# A nanobody against a helical face of an Actinomycetes histidine kinase

The surface covered by this nanobody is built from two helical stretches of a histidine kinase from Actinomycetes. One is largely hydrophobic and aromatic, while the other carries several acidic and basic side chains.

Target sequence: MSYDLPRPAGRLLLTPEDKEAPARVRRLRRLGLGEHPEPALDAFADHLARHTGAPYAMVNFIDEHRQFFAGLRVPDVRPLTTTEEAKPEIGRCMERDHGFCPHVVVRRKALVLEDVRDYPRFAGNPVVDEFGIRSYLGAPLLDTTGMVLGTVCVADIEPRAWGKAGLEAIKSTAADLVARLERRETDWFPL

Starting nanobody: QVQLVESGGGLVQAGGSLTLSCVASGRTFFLYAMGWFRQAPGKEREFVAAIGPSDGRTNYADSVKGRFTISRDDAKNTVYLQMNSLKPEETAVYYCAARLAFELSTRPGEYDYWGQGTQVTVSS

Here is the predicted structure of the unmutated complex.
């Protein structure tokens, strides 16, 4: 009913504690993942964004302190021809208390936010004000050992009716990507 | 995770045409590059054609350029190979293959999933 959030940025951080981060970092290092951009993962993100019609797509690996987008698609930057101001673009690195992927990793389940402002725990997230993010669809990269390696997600600056079809698509996408990552390691993604 | 089933093979006279189809399972077909390969008795599996994900680029073996056309319909989870002006030496089992891919490949070892194959026989 009344939930009068958000408070000033940085004071009401609802990002869950991630007790598995140290084990995940060790796993990622053995796989050679999470420390540099990968052209193959960028191409994957680009195809996912185009297919879904969402302007943002990421393959995200998260350590104890930060998020790293090893695959990243951002929309084309258009020159401003009026007094309109452009939002800053999302970079490769993000603070661990920003965005929604840390929630996906800890909960180990897909997250469907058709309009983030409808959810008090997410409406105050810094990516809403900083980047204008209004919708999110993400799934955990859950490997065969039960470790969540990271996330695959799409996002938009407009609300999106992802629906059940979107949920099923992102979960299937995550499963396919994990299968590839586990079978093929860093030498599968030539530099 | 992706199962592939080919169809459309059969017997055709030299100079004739056939269309092969390959239906893929699941909701992620749009992320896969698709390829057609063929294997004649006593020979190694060879590349025929490939098509990238979602209106992607195409690539053809030199021996089939201008006669074969690869296409895909993501709504039907289907990739097609239209084969025109068929030659007897194109008698082979034709295989559909899928690669969770960002670039096309002509190498069989780079494809993750394979169909069972469909026989094409071109009579003289």

Residues are numbered sequentially along each chain, not by an antibody scheme. All structures and binding outcomes here are computational predictions, and none was measured.

In the starting model, binder F30, L31, P53 and F102 covered the target stretch from A40 to H51. Along the other stretch, binder R27 lay beside target E168, binder T28 and Y32 hydrogen-bonded to target D176, and binder D112 formed salt bridges with target R180 and R183. Binder L100 spanned both stretches. Each mutant was made from, and compared with, the best design so far, called the parent sequence.

## CDR1 beside target S172 and D176

T28S was predicted to impair binding. Binder T28 had rested against target S172 and D176, and the serine mutant could not be placed on the target with confidence. Serine keeps the hydroxyl but lacks the methyl group, which may have helped to orient the side chain in this background. The parent sequence kept T28.

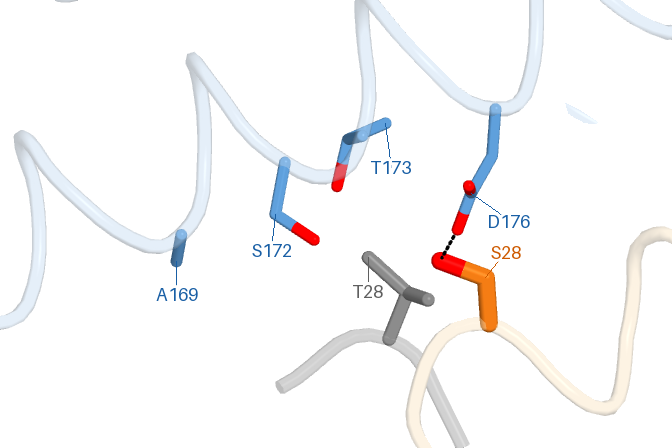
T28S near target S172, T173 and D176, with the old side chain in gray, the new one in orange and target residues in blue. Dashes in these pictures mark polar contacts in a single prediction; a bond that most other predictions lack is treated as absent in the text.

## CDR3 between target F44 and R180

A101L was predicted to strengthen binding. The alanine in CDR3 had made no consistent contact with the target, whereas leucine reached target F44. A longer aliphatic side chain probably covered more of that aromatic ring. L101 was carried forward.

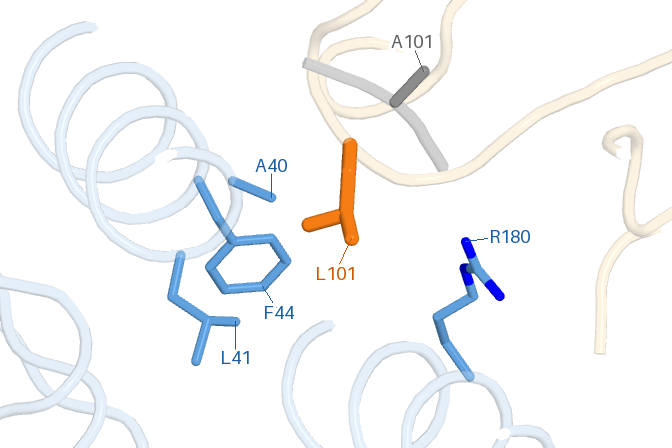
A101L with target A40, L41, F44 and R180.

With R99E, the modelled interaction got stronger. Binder R99 had placed a positive charge close to target R180. The glutamate formed no persistent contact in this model, so the likely benefit was relief of repulsion, perhaps with some longer-range attraction. E99 joined the parent sequence.

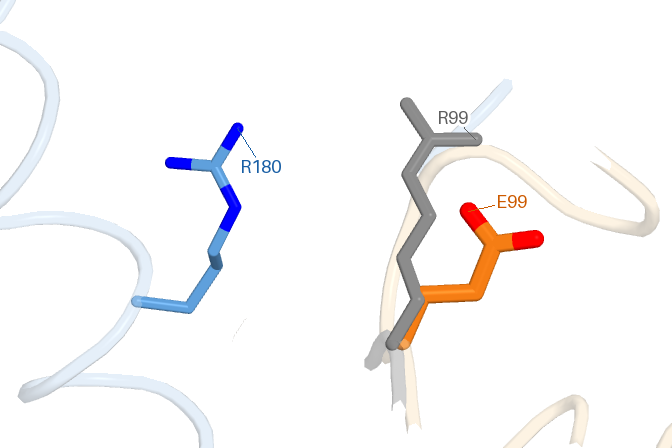
R99E beside target R180.

L101Y scored far below the parent sequence. In the parent, binder L101 now nestled among target A40, L41, F44 and R180. Tyrosine left all of these and lay against target H47 instead. The site seemed to have room for leucine but not for a long, rigid ring with a polar tip, and L101 stayed.

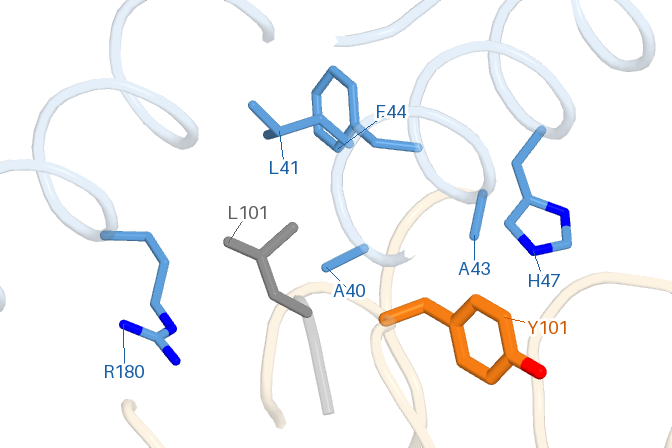
L101Y with target A40, L41, F44, H47 and R180.

## Target H51 and the arginine pair

F30T was predicted to weaken binding severely. Binder F30, in CDR1, had lain against target L48 and H51, and the threonine mutant gave no reliable bound arrangement. A short, branched side chain presumably could not replace the broad face of the ring. The mutation was dropped.

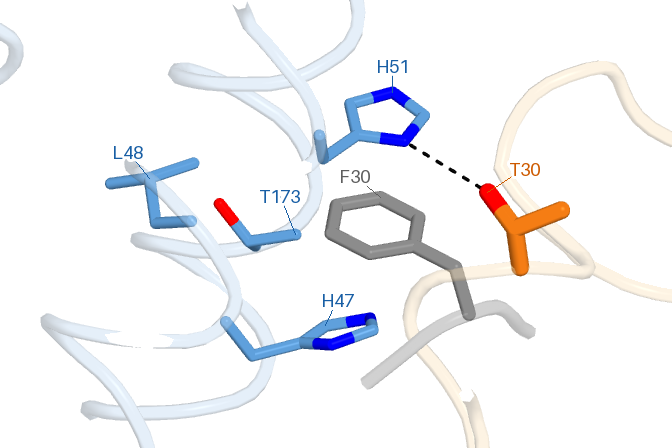
F30T near target H47, L48 and H51.

D112L scored about level with the parent sequence. Binder D112, in CDR3, had been salt-bridged to target R180 and R183, and leucine kept only nonpolar contact with them. Meanwhile, binder E99 gained a salt bridge to R180, and binder L31 reached target H47. These gains may have offset the lost charge pairing. D112 was retained.

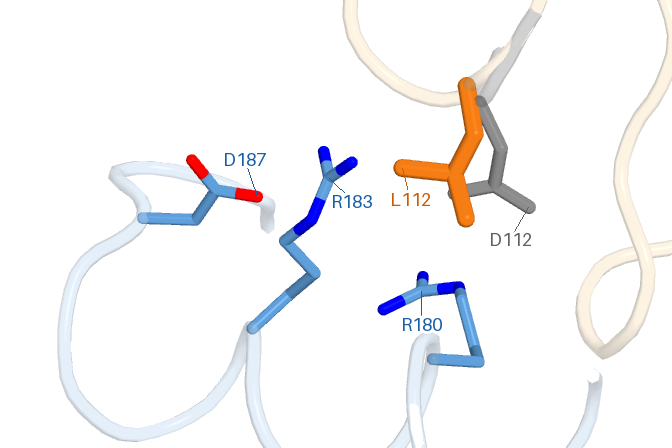
D112L with target R180, R183 and D187.

F30W left predicted binding essentially unchanged. Tryptophan kept the contact with target H51, exchanged L48 for H47 and made a backbone hydrogen bond with H47. Binder L31 gained target D176, while binder R27 lost target E168. A larger aromatic ring appeared to be tolerated without adding anything, so F30 remained.

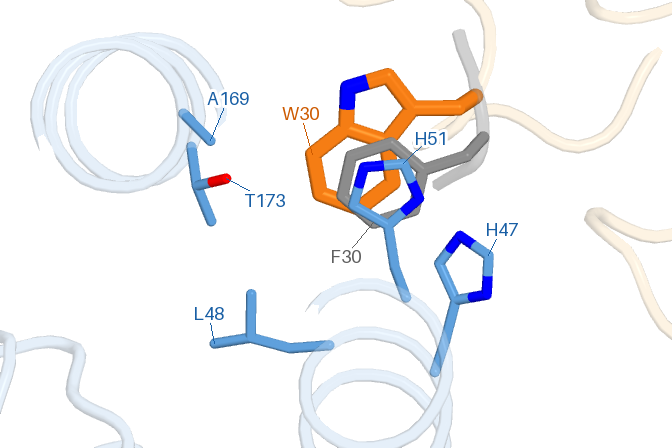
F30W with target H47, L48, H51 and A169.

F30D underperformed the parent sequence in silico. Aspartate touched and hydrogen-bonded to target H51 but lost L48, and the nanobody shifted on the target. Binder L31 moved against target H47 and H51. Binder T28 gained target A169 but lost S172 and its hydrogen bond to D176, and binder R27 left target E168. The new polar bond evidently did not make up for the missing ring and the displaced loop. The parent sequence was kept.

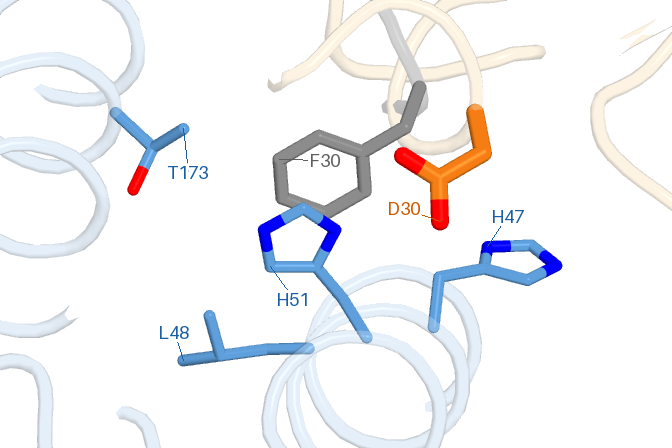
F30D near target H47, L48 and H51.

## Loop residues at the rim and core of the interface

With Y111Q, the modelled interaction got much weaker. Neither tyrosine nor glutamine at this CDR3 position touched the target consistently, and the only contact lost was between binder L101 and target L41. That hardly explains so large an effect, although the tyrosine may support the shape of CDR3. Y111 stayed.

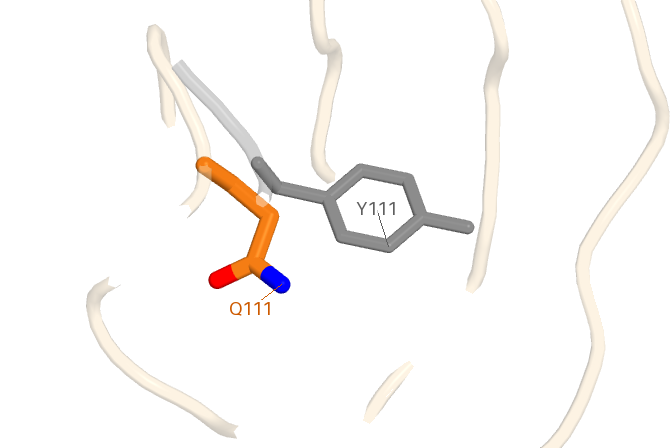
Y111Q, with no target residue close enough to be drawn.

R27G scored below the parent sequence. Binder R27 had lain against target E168, whereas glycine only grazed S172 and D176. Binder L31 gained target H47, but binder T28 lost its close fit against target D176, and binder L101 lost target L41. Glycine removed a positive charge beside an acidic residue and may also have loosened CDR1. R27 was retained.

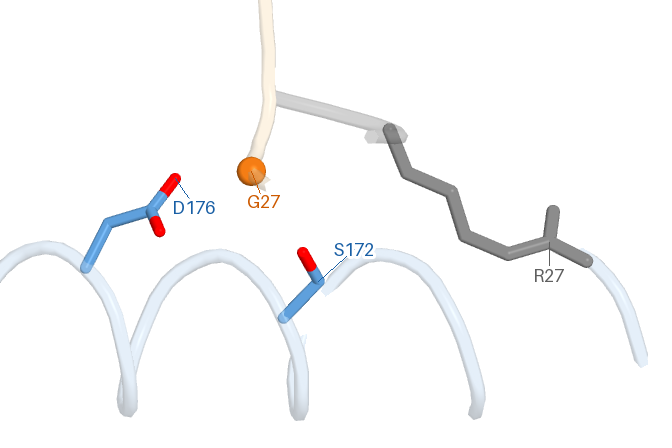
R27G near target S172 and D176, with the old binder laid onto the new pose.

F30M was predicted to impair binding greatly. The contacts of binder F30 with target L48 and H51 gave way to a complex that could not be modelled with confidence. Methionine is hydrophobic but flexible and has no ring. Together with the threonine, aspartate and tryptophan mutants, this suggested that the position needed an aromatic side chain in particular. F30 stayed.

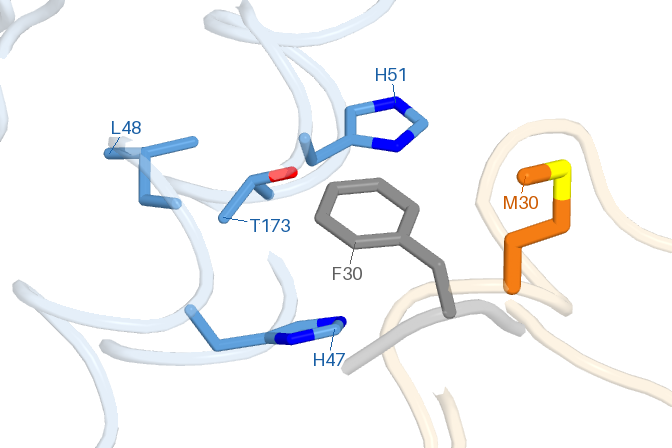
F30M near target H47, L48 and H51.

L100F fell far below the parent sequence in silico. Phenylalanine touched the same target residues as leucine had: F44, D176, L177 and R180. Around it, binder Y32 lost its close fit against target D176 and binder L101 lost target L41, while binder R27 reached target S172 and binder F102 reached target H47. The bulkier ring may have crowded the space between the helices and displaced its neighbours. L100 was kept.

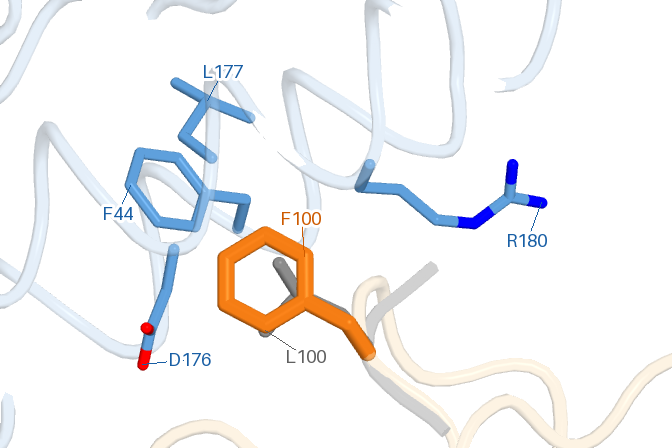
L100F among target F44, D176, L177 and R180.

## Across both helical stretches

T28S/L31M/D112E outperformed the parent sequence in silico. Where binder T28 had hydrogen-bonded to target D176, S28 bonded to S172 and to the backbone of S172 and T173. Binder M31 kept the leucine's contacts with target F44 and T173 and extended to H47 and L48, as suits a longer, flexible hydrophobic chain. Binder E112 lay against both target R180 and R183 but kept a salt bridge only with R183.

Elsewhere, binder R27 formed a salt bridge with target E168, and binder S54 reached target H47. Binder F30 exchanged target L48 for A169, and binder L101 lost target L41. No single mutation could be credited. T28S alone had scored below an earlier parent, so its effect may depend on its surroundings. All three mutations were carried forward.

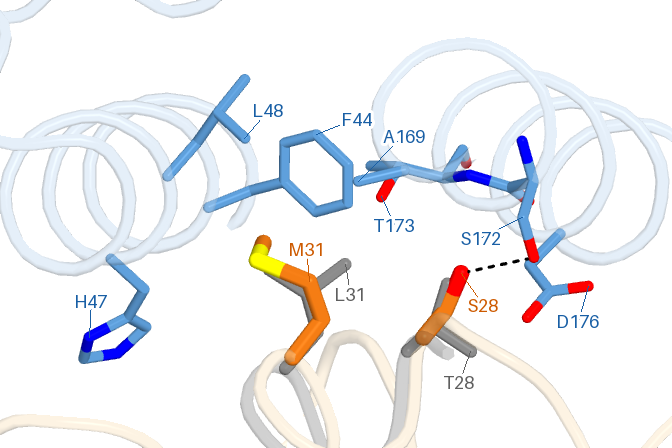
L31M and T28S with target F44, H47, L48, S172, T173 and D176.

F102H made no appreciable difference to predicted binding. By this stage binder F102 only brushed target R180, and histidine formed a hydrogen bond to that residue. A bond at a probably exposed site competes with water, which may be why it added nothing. The parent sequence kept F102.

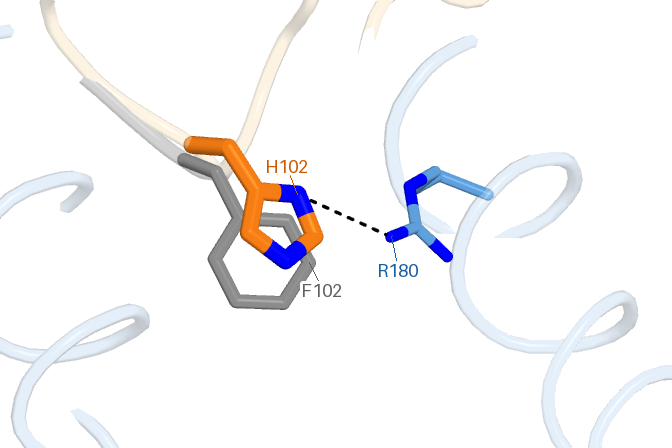
F102H beside target R180.

G52S was predicted to improve binding. Neither glycine nor serine at this CDR2 position made lasting contact with the target, but the adjacent binder P53 gained a backbone hydrogen bond with target H47. Serine restricts the backbone more than glycine does and may have steadied the loop in a suitable shape. S52 was adopted.

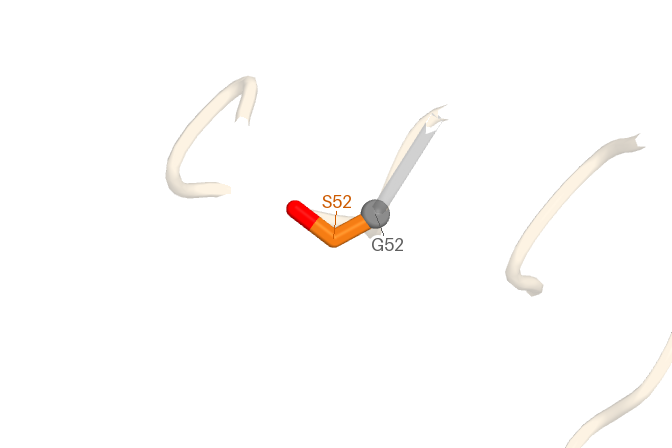
G52S, with no target residue near enough to be shown.

## The resulting interface

The best design carried T28S/L31M/G52S/R99E/A101L/D112E. It scored far above the starting nanobody, and its interface was predicted with confidence.

Final nanobody: QVQLVESGGGLVQAGGSLTLSCVASGRSFFMYAMGWFRQAPGKEREFVAAISPSDGRTNYADSVKGRFTISRDDAKNTVYLQMNSLKPEETAVYYCAAELLFELSTRPGEYEYWGQGTQVTVSS

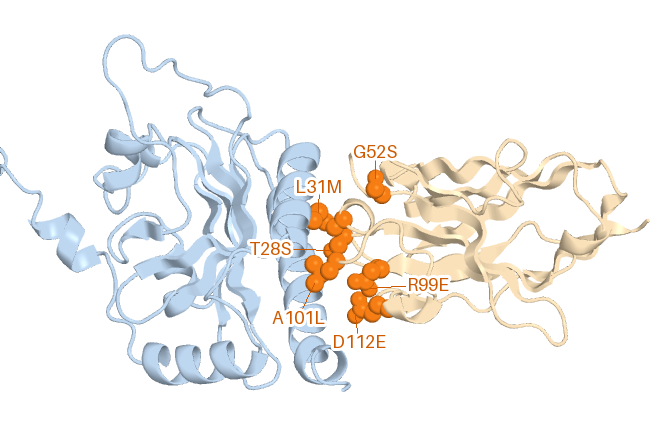
The whole final complex, with the target in pale blue, the binder in pale orange and side chains that differ from the start as orange spheres.

## What this surface asks of a binder

The predictions favored a hydrophobic core around target F44, formed by leucines at binder positions 100 and 101, with M31 alongside. Beside target H51, binder position 30 needed an aromatic ring, with phenylalanine and tryptophan scoring alike.

Around that core, the models favored complementary charges: binder R27 facing target E168, and E99 facing target R180. Binder E112 paired with target R183, although an acid at that position appeared dispensable. Binder S28 and Y32 supplied hydrogen bonds along target S172 to D176, with the serine favored only in combination with M31 and E112. Binder P53, S54 and E103 hydrogen-bonded to target H47. Binder S52 and Y111 mattered without steady contact, possibly by shaping their loops.

The predictions argued against aromatic bulk at binder positions 100 and 101, non-aromatic residues at 30, arginine at 99, glycine at 27 and glutamine at 111. A new hydrogen bond, as in F30D or F102H, did not by itself improve predicted binding.